The target is a DUF302 domain-containing protein from Sphingomicrobium.

Target sequence: MRFILPTIASFALLACSGGEEAVAPEETADVEVVESEGGEVASFGNGVQTLVSDAGVEETAERLEATLEANGFTIVAKLNHAENAATVELNMSPAISIFFGKPEVGTHLMKSAPSAALDLPQRMAIYETVEGEVAIAYNSPVWLASRHGIEGEDARLDAVADALEMLATTAAGQLPEPPEADNKEE

Starting nanobody, numbered sequentially along the chain: QVQLQESGGGLVQAGGSLRLSCAASGISFSGFFVAWYRQTPGKQRERIAIIVTKTWTEYVDSVKGRFTISRDDAKNTMYLQMNSLIPEDTAVYYCNLQGLLGLGLRYFWGRGTQVTVSS

Folding the sequences together gives this model.
Amino acid sequence: MRFILPTIASFALLACSGGEEAVAPEETADVEVVESEGGEVASFGNGVQTLVSDAGVEETAERLEATLEANGFTIVAKLNHAENAATVELNMSPAISIFFGKPEVGTHLMKSAPSAALDLPQRMAIYETVEGEVAIAYNSPVWLASRHGIEGEDARLDAVADALEMLATTAAGQLPEPPEADNKEE
Amino acid sequence: QVQLQESGGGLVQAGGSLRLSCAASGISFSGFFVAWYRQTPGKQRERIAIIVTKTWTEYVDSVKGRFTISRDDAKNTMYLQMNSLIPEDTAVYYCNLQGLLGLGLRYFWGRGTQVTVSS
Repeated sequence: MRFILPTIASFALLACSGGEEAVAPEETADVEVVESEGGEVASFGNGVQTLVSDAGVEETAERLEATLEANGFTIVAKLNHAENAATVELNMSPAISIFFGKPEVGTHLMKSAPSAALDLPQRMAIYETVEGEVAIAYNSPVWLASRHGIEGEDARLDAVADALEMLATTAAGQLPEPPEADNKEE
Repeated sequence: QVQLQESGGGLVQAGGSLRLSCAASGISFSGFFVAWYRQTPGKQRERIAIIVTKTWTEYVDSVKGRFTISRDDAKNTMYLQMNSLIPEDTAVYYCNLQGLLGLGLRYFWGRGTQVTVSS
């Protein structure tokens, strides 16, 4: 029994002489790179949404807390990671996590998929990047729903996504500019 | 239905003062950002003051120190105190609510009130 089909070696040799350069276009296929210019929310293929804040980590966190309270969210926890690191004599750049939610939203999602309790309540991270910028990051609600197999909640997830974007952009110092519309409810 | 009603606009001499009011019906101000905008002919509406929280208020530079936004949630009314008025403050002034109603982002506008500052 013999398998004599070696490779078509004649093509491989010609390719190595001149064709290996300029393949730059392909690596963007799996990564949704949205260039943030002027502090827009950027999206990565892993479900992380980010944007740049115009203030330091502590001021951005205070803005976010105040914005959450003004919009009727419950703040569940605040973790100061640099302070925690200092308790064990480690240094790190500033980073704060803020956990928050509305029970009526979280309950609805967790009844649909109990495993969503892994990722709820929602949270935002405010941190200093290695480049010295201050960023806000949070999980996309659509990504969270897909991760847990939540179906049939598209309108709710879109509303949550819009709310999170408003909260994050406000905390970043970009107070929203509503459309110029008459007194129109949604 | 939600309605916002501005009052207190009018004609004033440069250096004078006005106080604008905006009363809401059909919705409570609590749970919303409250803001004042203004618009001159041929330009986009500009946010000039906003209360984000009880302790976080922002103004554009052109009105800082002269204008004061305030809210009275018990009366469901917001205010704009305008002092040291200059002719460049001539505009239509709009009150605005922005925030979440349930899960939805909502925006509400008043009808506007004319402020005219004579030189």

Every structure and binding outcome here comes from computation, and none has been measured.

Does G99->S + L103->M damage binding? In the nanobody's CDR3, G99 grazes the target's N71, while L103 rests against its V105 and A159.

It does: predicted binding suffers badly, and the candidate has no reliable pose. Serine may crowd a tight spot, or methionine may fit less well than branched leucine.

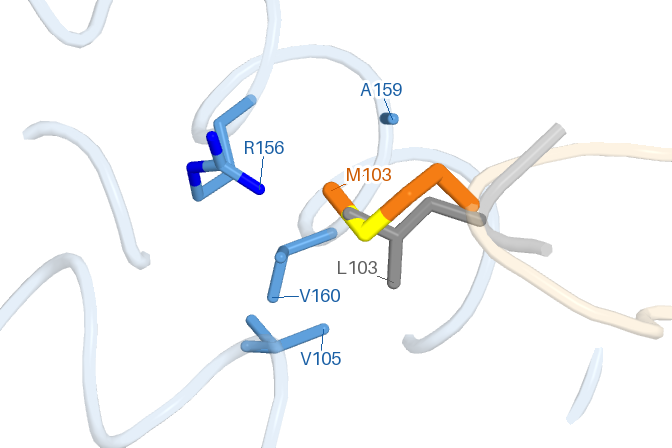
L103->M near target V105, A159 and V160, with the old side chain gray, the new one orange and target residues blue. Dashes in these pictures mark polar contacts in a single prediction; the description keeps to bonds found in a majority of the models.

Which way does affinity move with G31->W + L100->S + F108->N? G31 in CDR1 brushes target A70 and N71. In CDR3, L100 sits against target F73, A163 and M166, and F108 against E185.

Sharply downward, the prediction says, with no dependable binding position. Small, polar serine probably leaves a hydrophobic patch uncovered, though the other substitutions may contribute.

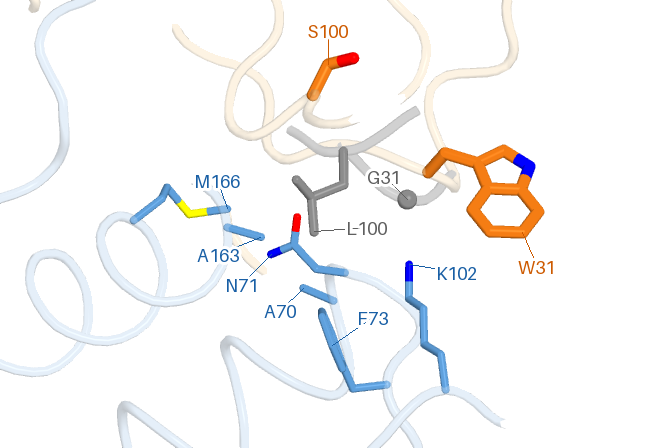
L100->S and G31->W laid onto the parent's pose, near target A70, N71, F73 and M166.

True or false: with K54->E + R106->K, the nanobody binds less well than the parent? Neither K54 in CDR2 nor R106 in CDR3 touches the target consistently.

False; it is predicted to bind about as well, and the parent stays. The new residues also remain uninvolved, which may explain why even a charge reversal is tolerated. Elsewhere, binder Q44 picks up target E180.

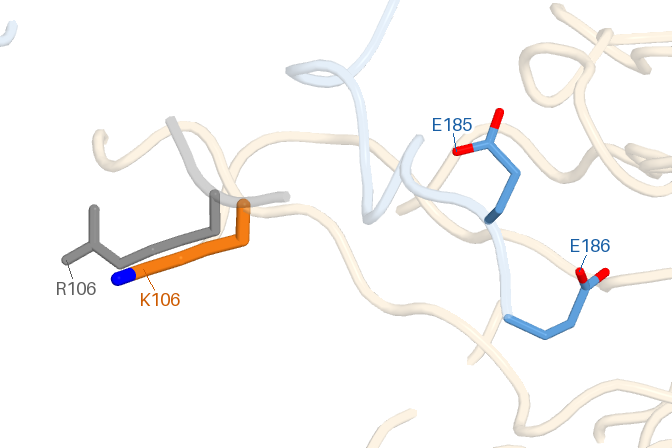
R106->K near target E185 and E186.

Is I50->P + L100->I + L103->I likely to be harmful? I50 in CDR2 skims target L175, while the leucines cover the target's patches around F73 and V105.

Yes, the prediction is for weaker binding, with an uncertain pose. Isoleucine is as hydrophobic as leucine but branches closer to the backbone, so shape may matter. Proline could also distort the strand at position 50.

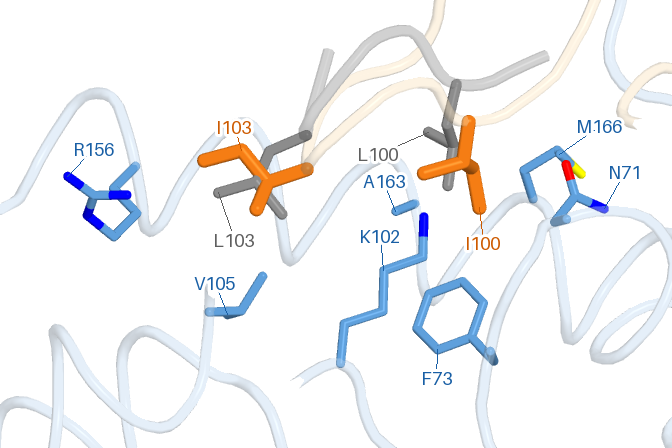
L100->I and L103->I near target F73, V105, A163 and M166.

Is F29->I + Q98->V + Y107->W a neutral change? F29 in CDR1 has no lasting target contact. In CDR3, Q98 lies against target P176, and Y107 against P178 and P179.

No, it is predicted to be beneficial, and this candidate becomes the parent. I29 stays uninvolved, V98 keeps P176, and W107 spans target P176 through P179. A broad indole and a nonpolar valine plausibly suit these prolines, though neither is tested alone. Binder F33 also trades target T67 for T170, and binder E58 loses target L175.

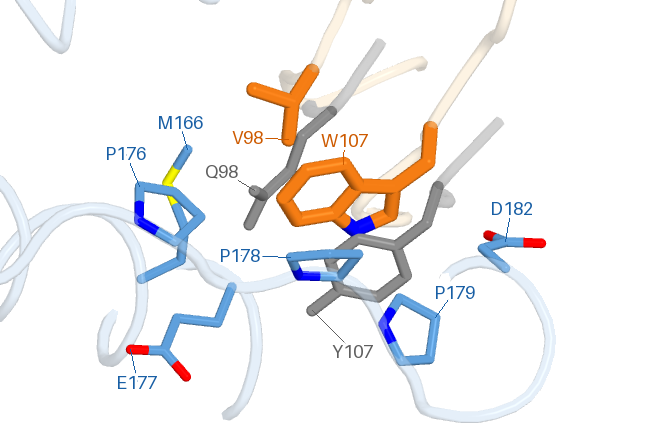
Y107->W and Q98->V near target P176, E177, P178 and P179.

Does I50->L + L100->F + L103->I weaken binding? I50 now leans on target L175. L100 nestles among target N71, F73, A163, M166 and L167, with a backbone hydrogen bond to N71, and L103 meets V105, A159 and V160.

It does, and the predicted loss is large. L50 keeps L175, but F100 loses F73, L167 and the hydrogen bond, while I103 retains only A159. The rigid ring may be unable to settle where leucine does.

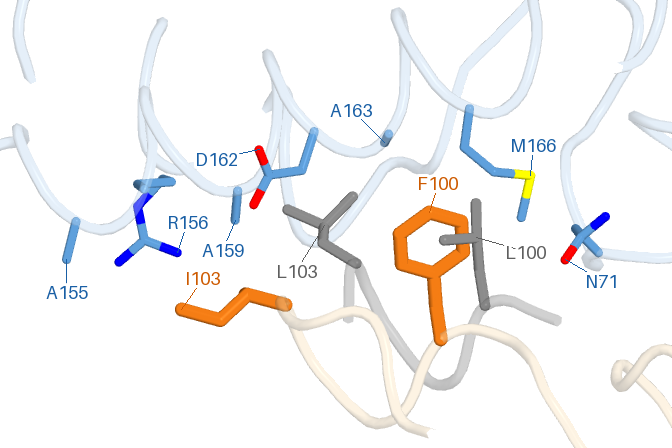
L100->F and L103->I near target N71, A159, A163 and M166.

In which direction does W56->N + L100->Q take affinity? W56 in CDR2 covers target R63, T170 and L175, and L100 fills the site around F73 and M166.

Steeply downward in the prediction, and no convincing pose emerges. Both substitutions replace hydrophobic groups with polar amides, which are probably costly to bury here.

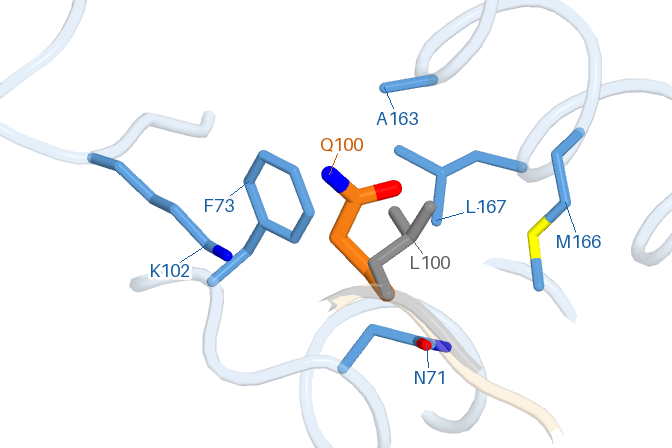
L100->Q laid onto the parent's pose, near target N71, F73, M166 and L167.

True or false: G31->N + T53->S leaves the nanobody binding less well? G31 lightly touches target A70 and N71, and T53 in CDR2 rests on target A66.

False; predicted binding is far better, making this the new parent. N31 brushes target E69 through G72, S53 keeps A66, and binder L103 gains target A163. These modest changes hardly explain so large a gain, though asparagine might steady CDR1 by replacing flexible glycine.

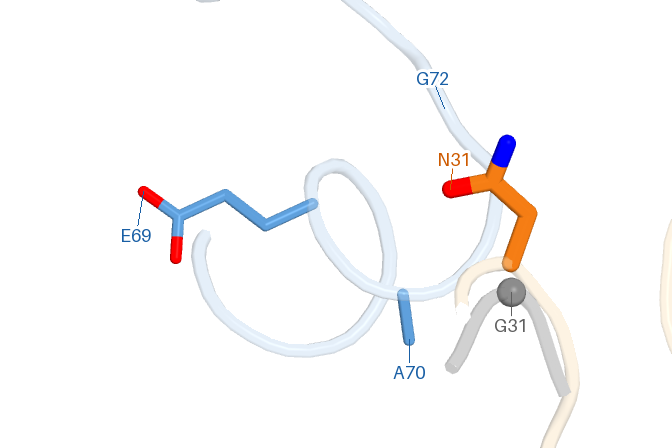
G31->N near target E69, A70 and G72.

Is F32->V + F33->D + I50->L likely to hurt? In CDR1, F32 forms a backbone-to-backbone hydrogen bond with target A70, and F33 contacts A70, T170 and P176. I50 touches target L175.

Yes, it is predicted to be very harmful, leaving no trustworthy pose. Aspartate puts a charge where a ring meets largely nonpolar surface, a plausible cause that cannot be separated from the other substitutions.

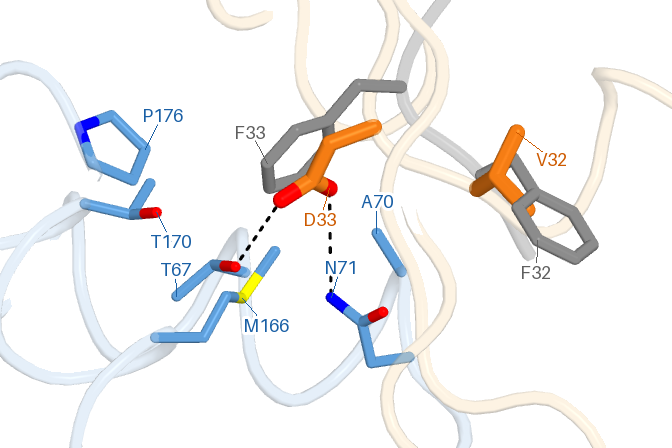
F33->D and F32->V near target A70, M166, T170 and P176.

Is T55->D + T57->I + G104->A neutral for binding? The threonines lie in CDR2 and the glycine in CDR3, all without a persistent target contact.

No, predicted binding improves, and the candidate takes over as parent. The new residues still make no lasting contact, and binder S53 loosens its hold on target A66. The contacts do not explain the gain; an effect on loop shape is possible.

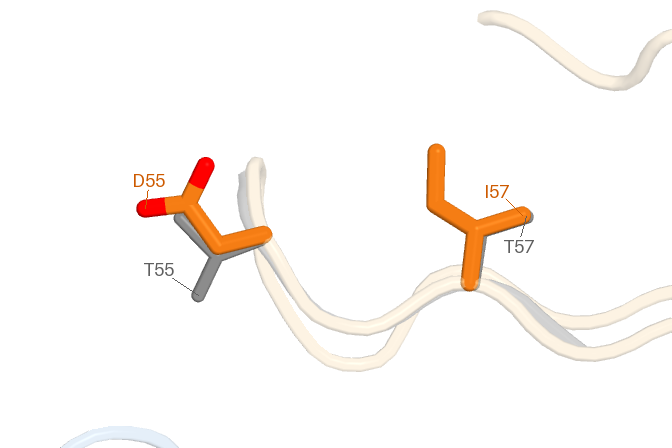
T55->D and T57->I, with no target residue close enough to be drawn.

Does F33->V + L100->R + W107->R impair binding? F33 meets target A70, M166, T170 and P176, L100 occupies the F73 site, and W107 lies along target P176 through P179.

It does; the predicted damage is severe, and the pose is unresolved. Valine offers less surface than phenylalanine, and the arginines bring charge to mostly nonpolar contacts, so several parts of the interface may suffer together.

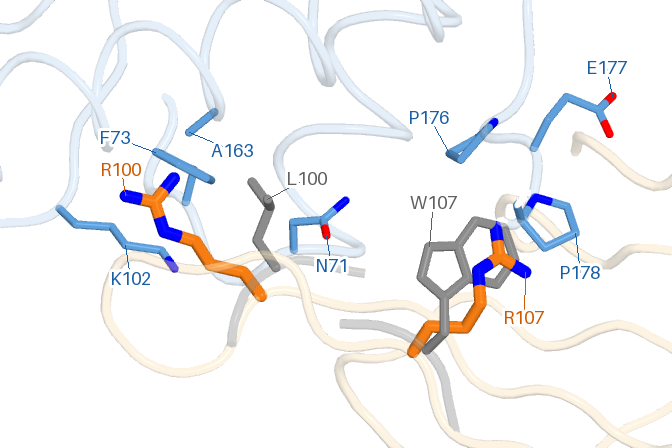
L100->R and W107->R laid onto the parent's pose, near target F73, A163, P176 and P178.

Where does affinity go with N31->G + I57->T + W107->Y, which restores those starting residues? N31 skims target E69 through G72, I57 has no regular partner, and W107 covers target P176 through P179.

Downward, as computed. G31 grazes only A70 and N71, and T57 stays uninvolved. Y107 gains a hydrogen bond to the backbone of target E177 but gives up P179. Broad ring coverage may matter more than that bond, although the other reversions could be responsible.

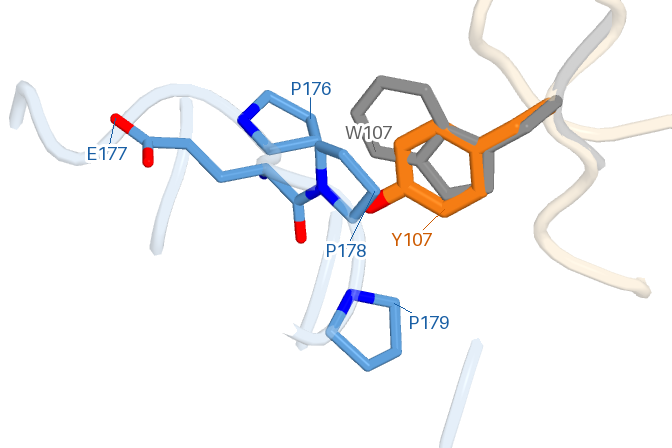
W107->Y near target P176, E177, P178 and P179.

True or false: with N31->D + S53->K + L100->G, binding falls short of the parent's? N31 and S53 lightly touch target E69 through G72 and A66, respectively, while L100 sits against F73 and M166.

True; it is predicted to bind far less well, with no settled pose. Glycine removes the leucine side chain altogether, probably leaving a cavity, and D31 may be repelled by target E69.

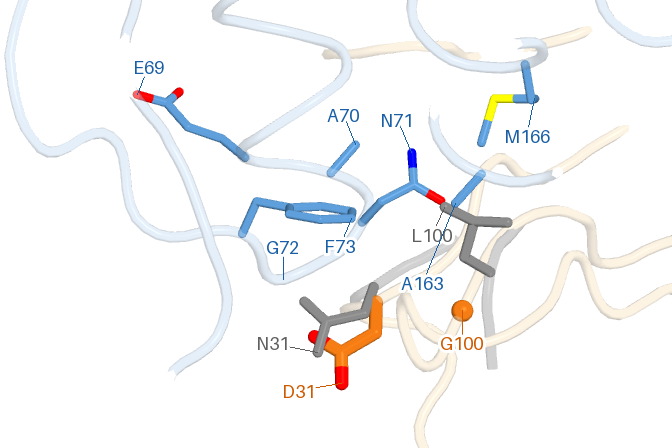
L100->G and N31->D near target E69, N71, F73 and M166.

Is G99->K + L100->Q likely to be harmful? G99 brushes target N71 and M166, next to L100 in the F73 site.

Yes, predicted binding drops heavily, and the pose shifts. K99 grazes N71, Q100 keeps only M166, and binder G102 loses its backbone hydrogen bond to target K102. Framework Y37 and R45 form new hydrogen bonds to target E177 and E180, but these apparently cannot make up for a dislodged CDR3.

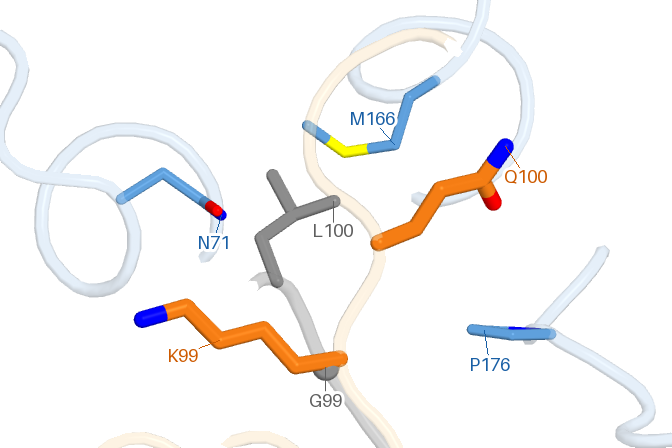
L100->Q and G99->K, with the parent laid onto the new pose, near target N71, M166 and P176.

Does G99->D + L100->V + G102->D count as neutral? G99 skims target N71 and M166, L100 fills the F73 site, and binder G102 hydrogen-bonds through its backbone to target K102.

No, it is predicted to be strongly detrimental, and no reliable pose is found. Valine has less reach than leucine, and the aspartates add bulk and charge where the loop may need glycine's freedom.

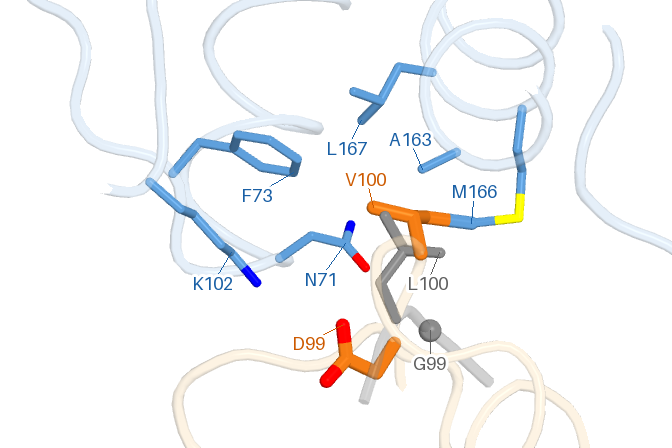
L100->V and G99->D near target N71, F73, K102 and M166.

Does I50->L + E58->R + L100->A damage binding? In CDR2, I50 rests on target L175 and E58 just reaches it, while L100 contacts target N71, F73, A163, M166 and L167.

It does; predicted binding suffers greatly. L50 and R58 both meet L175. A100 keeps the backbone bond to N71 but otherwise rests only on F73, suggesting that this bond cannot stand in for a filled site. Binder G102 and L103 also lose target K102 and A159, respectively.

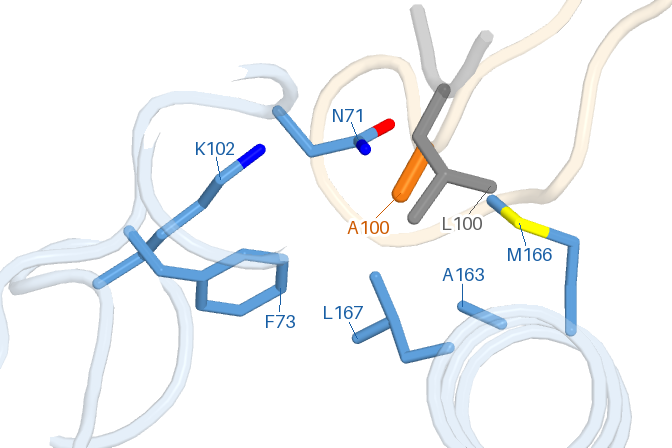
L100->A near target N71, F73, A163, M166 and L167.

Which way does F33->Y + V52->Y move affinity? F33 lies against target A70, M166, T170 and P176, and V52 in CDR2 against L175.

Far downward, according to the prediction. Y33 gains hydrogen bonds to target T67 and N71 but leaves P176, while Y52 contacts T170 and L175. Binder I50 and V98 lose L175 and P176, respectively, so the added bulk may push the target's proline-rich loop away.

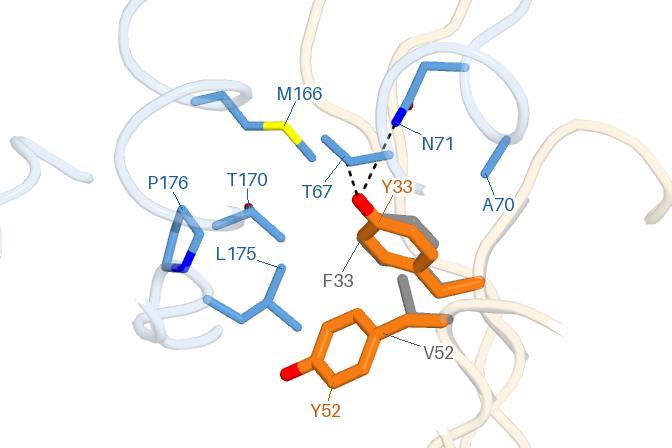
F33->Y and V52->Y near target T67, N71, T170, L175 and P176.

The best design carries F29->I + G31->N + T53->S + T55->D + T57->I + Q98->V + G104->A + Y107->W. It is predicted to bind far better than the starting nanobody, with a confidently modelled interface.

Final sequence: QVQLQESGGGLVQAGGSLRLSCAASGISISNFFVAWYRQTPGKQRERIAIIVSKDWIEYVDSVKGRFTISRDDAKNTMYLQMNSLIPEDTAVYYCNLVGLLGLALRWFWGRGTQVTVSS

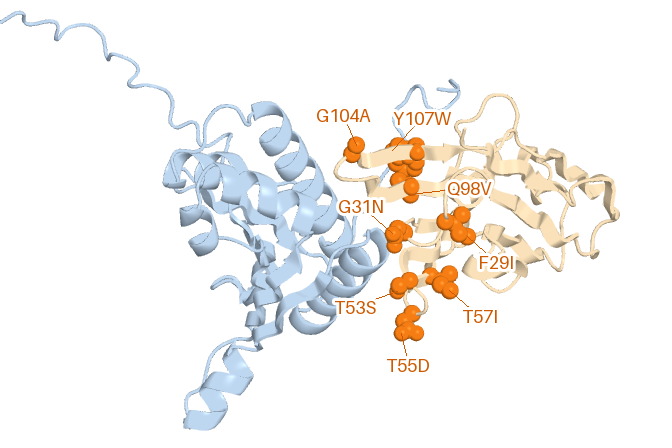
The final complex, with the target pale blue, the binder pale orange and side chains that differ from the start as orange spheres.

What does this target want from a binder? The predictions favor well-fitted hydrophobic side chains on its helices: leucine at binder position 100 against target F73, A163, M166 and L167, leucine at 103 against V105, A159 and V160, and the rings of F33 and W56 near target T170. The target's L175 to P179 loop suits nonpolar and aromatic partners, supplied by binder I50, V52, V98 and W107 and framework Y37 and W109. Hydrogen bonds from binder F32, R47, L100 and G102 complete the interface, and asparagine at 31 is favored at its edge.

The predictions argue against replacing L100, since every candidate that does so fares worse, although always alongside other substitutions. With the same caveat, they discourage changing L103 or the glycines at 99 and 102, putting charges into nonpolar contacts, and adding bulk at 33 and 52, even when new hydrogen bonds result.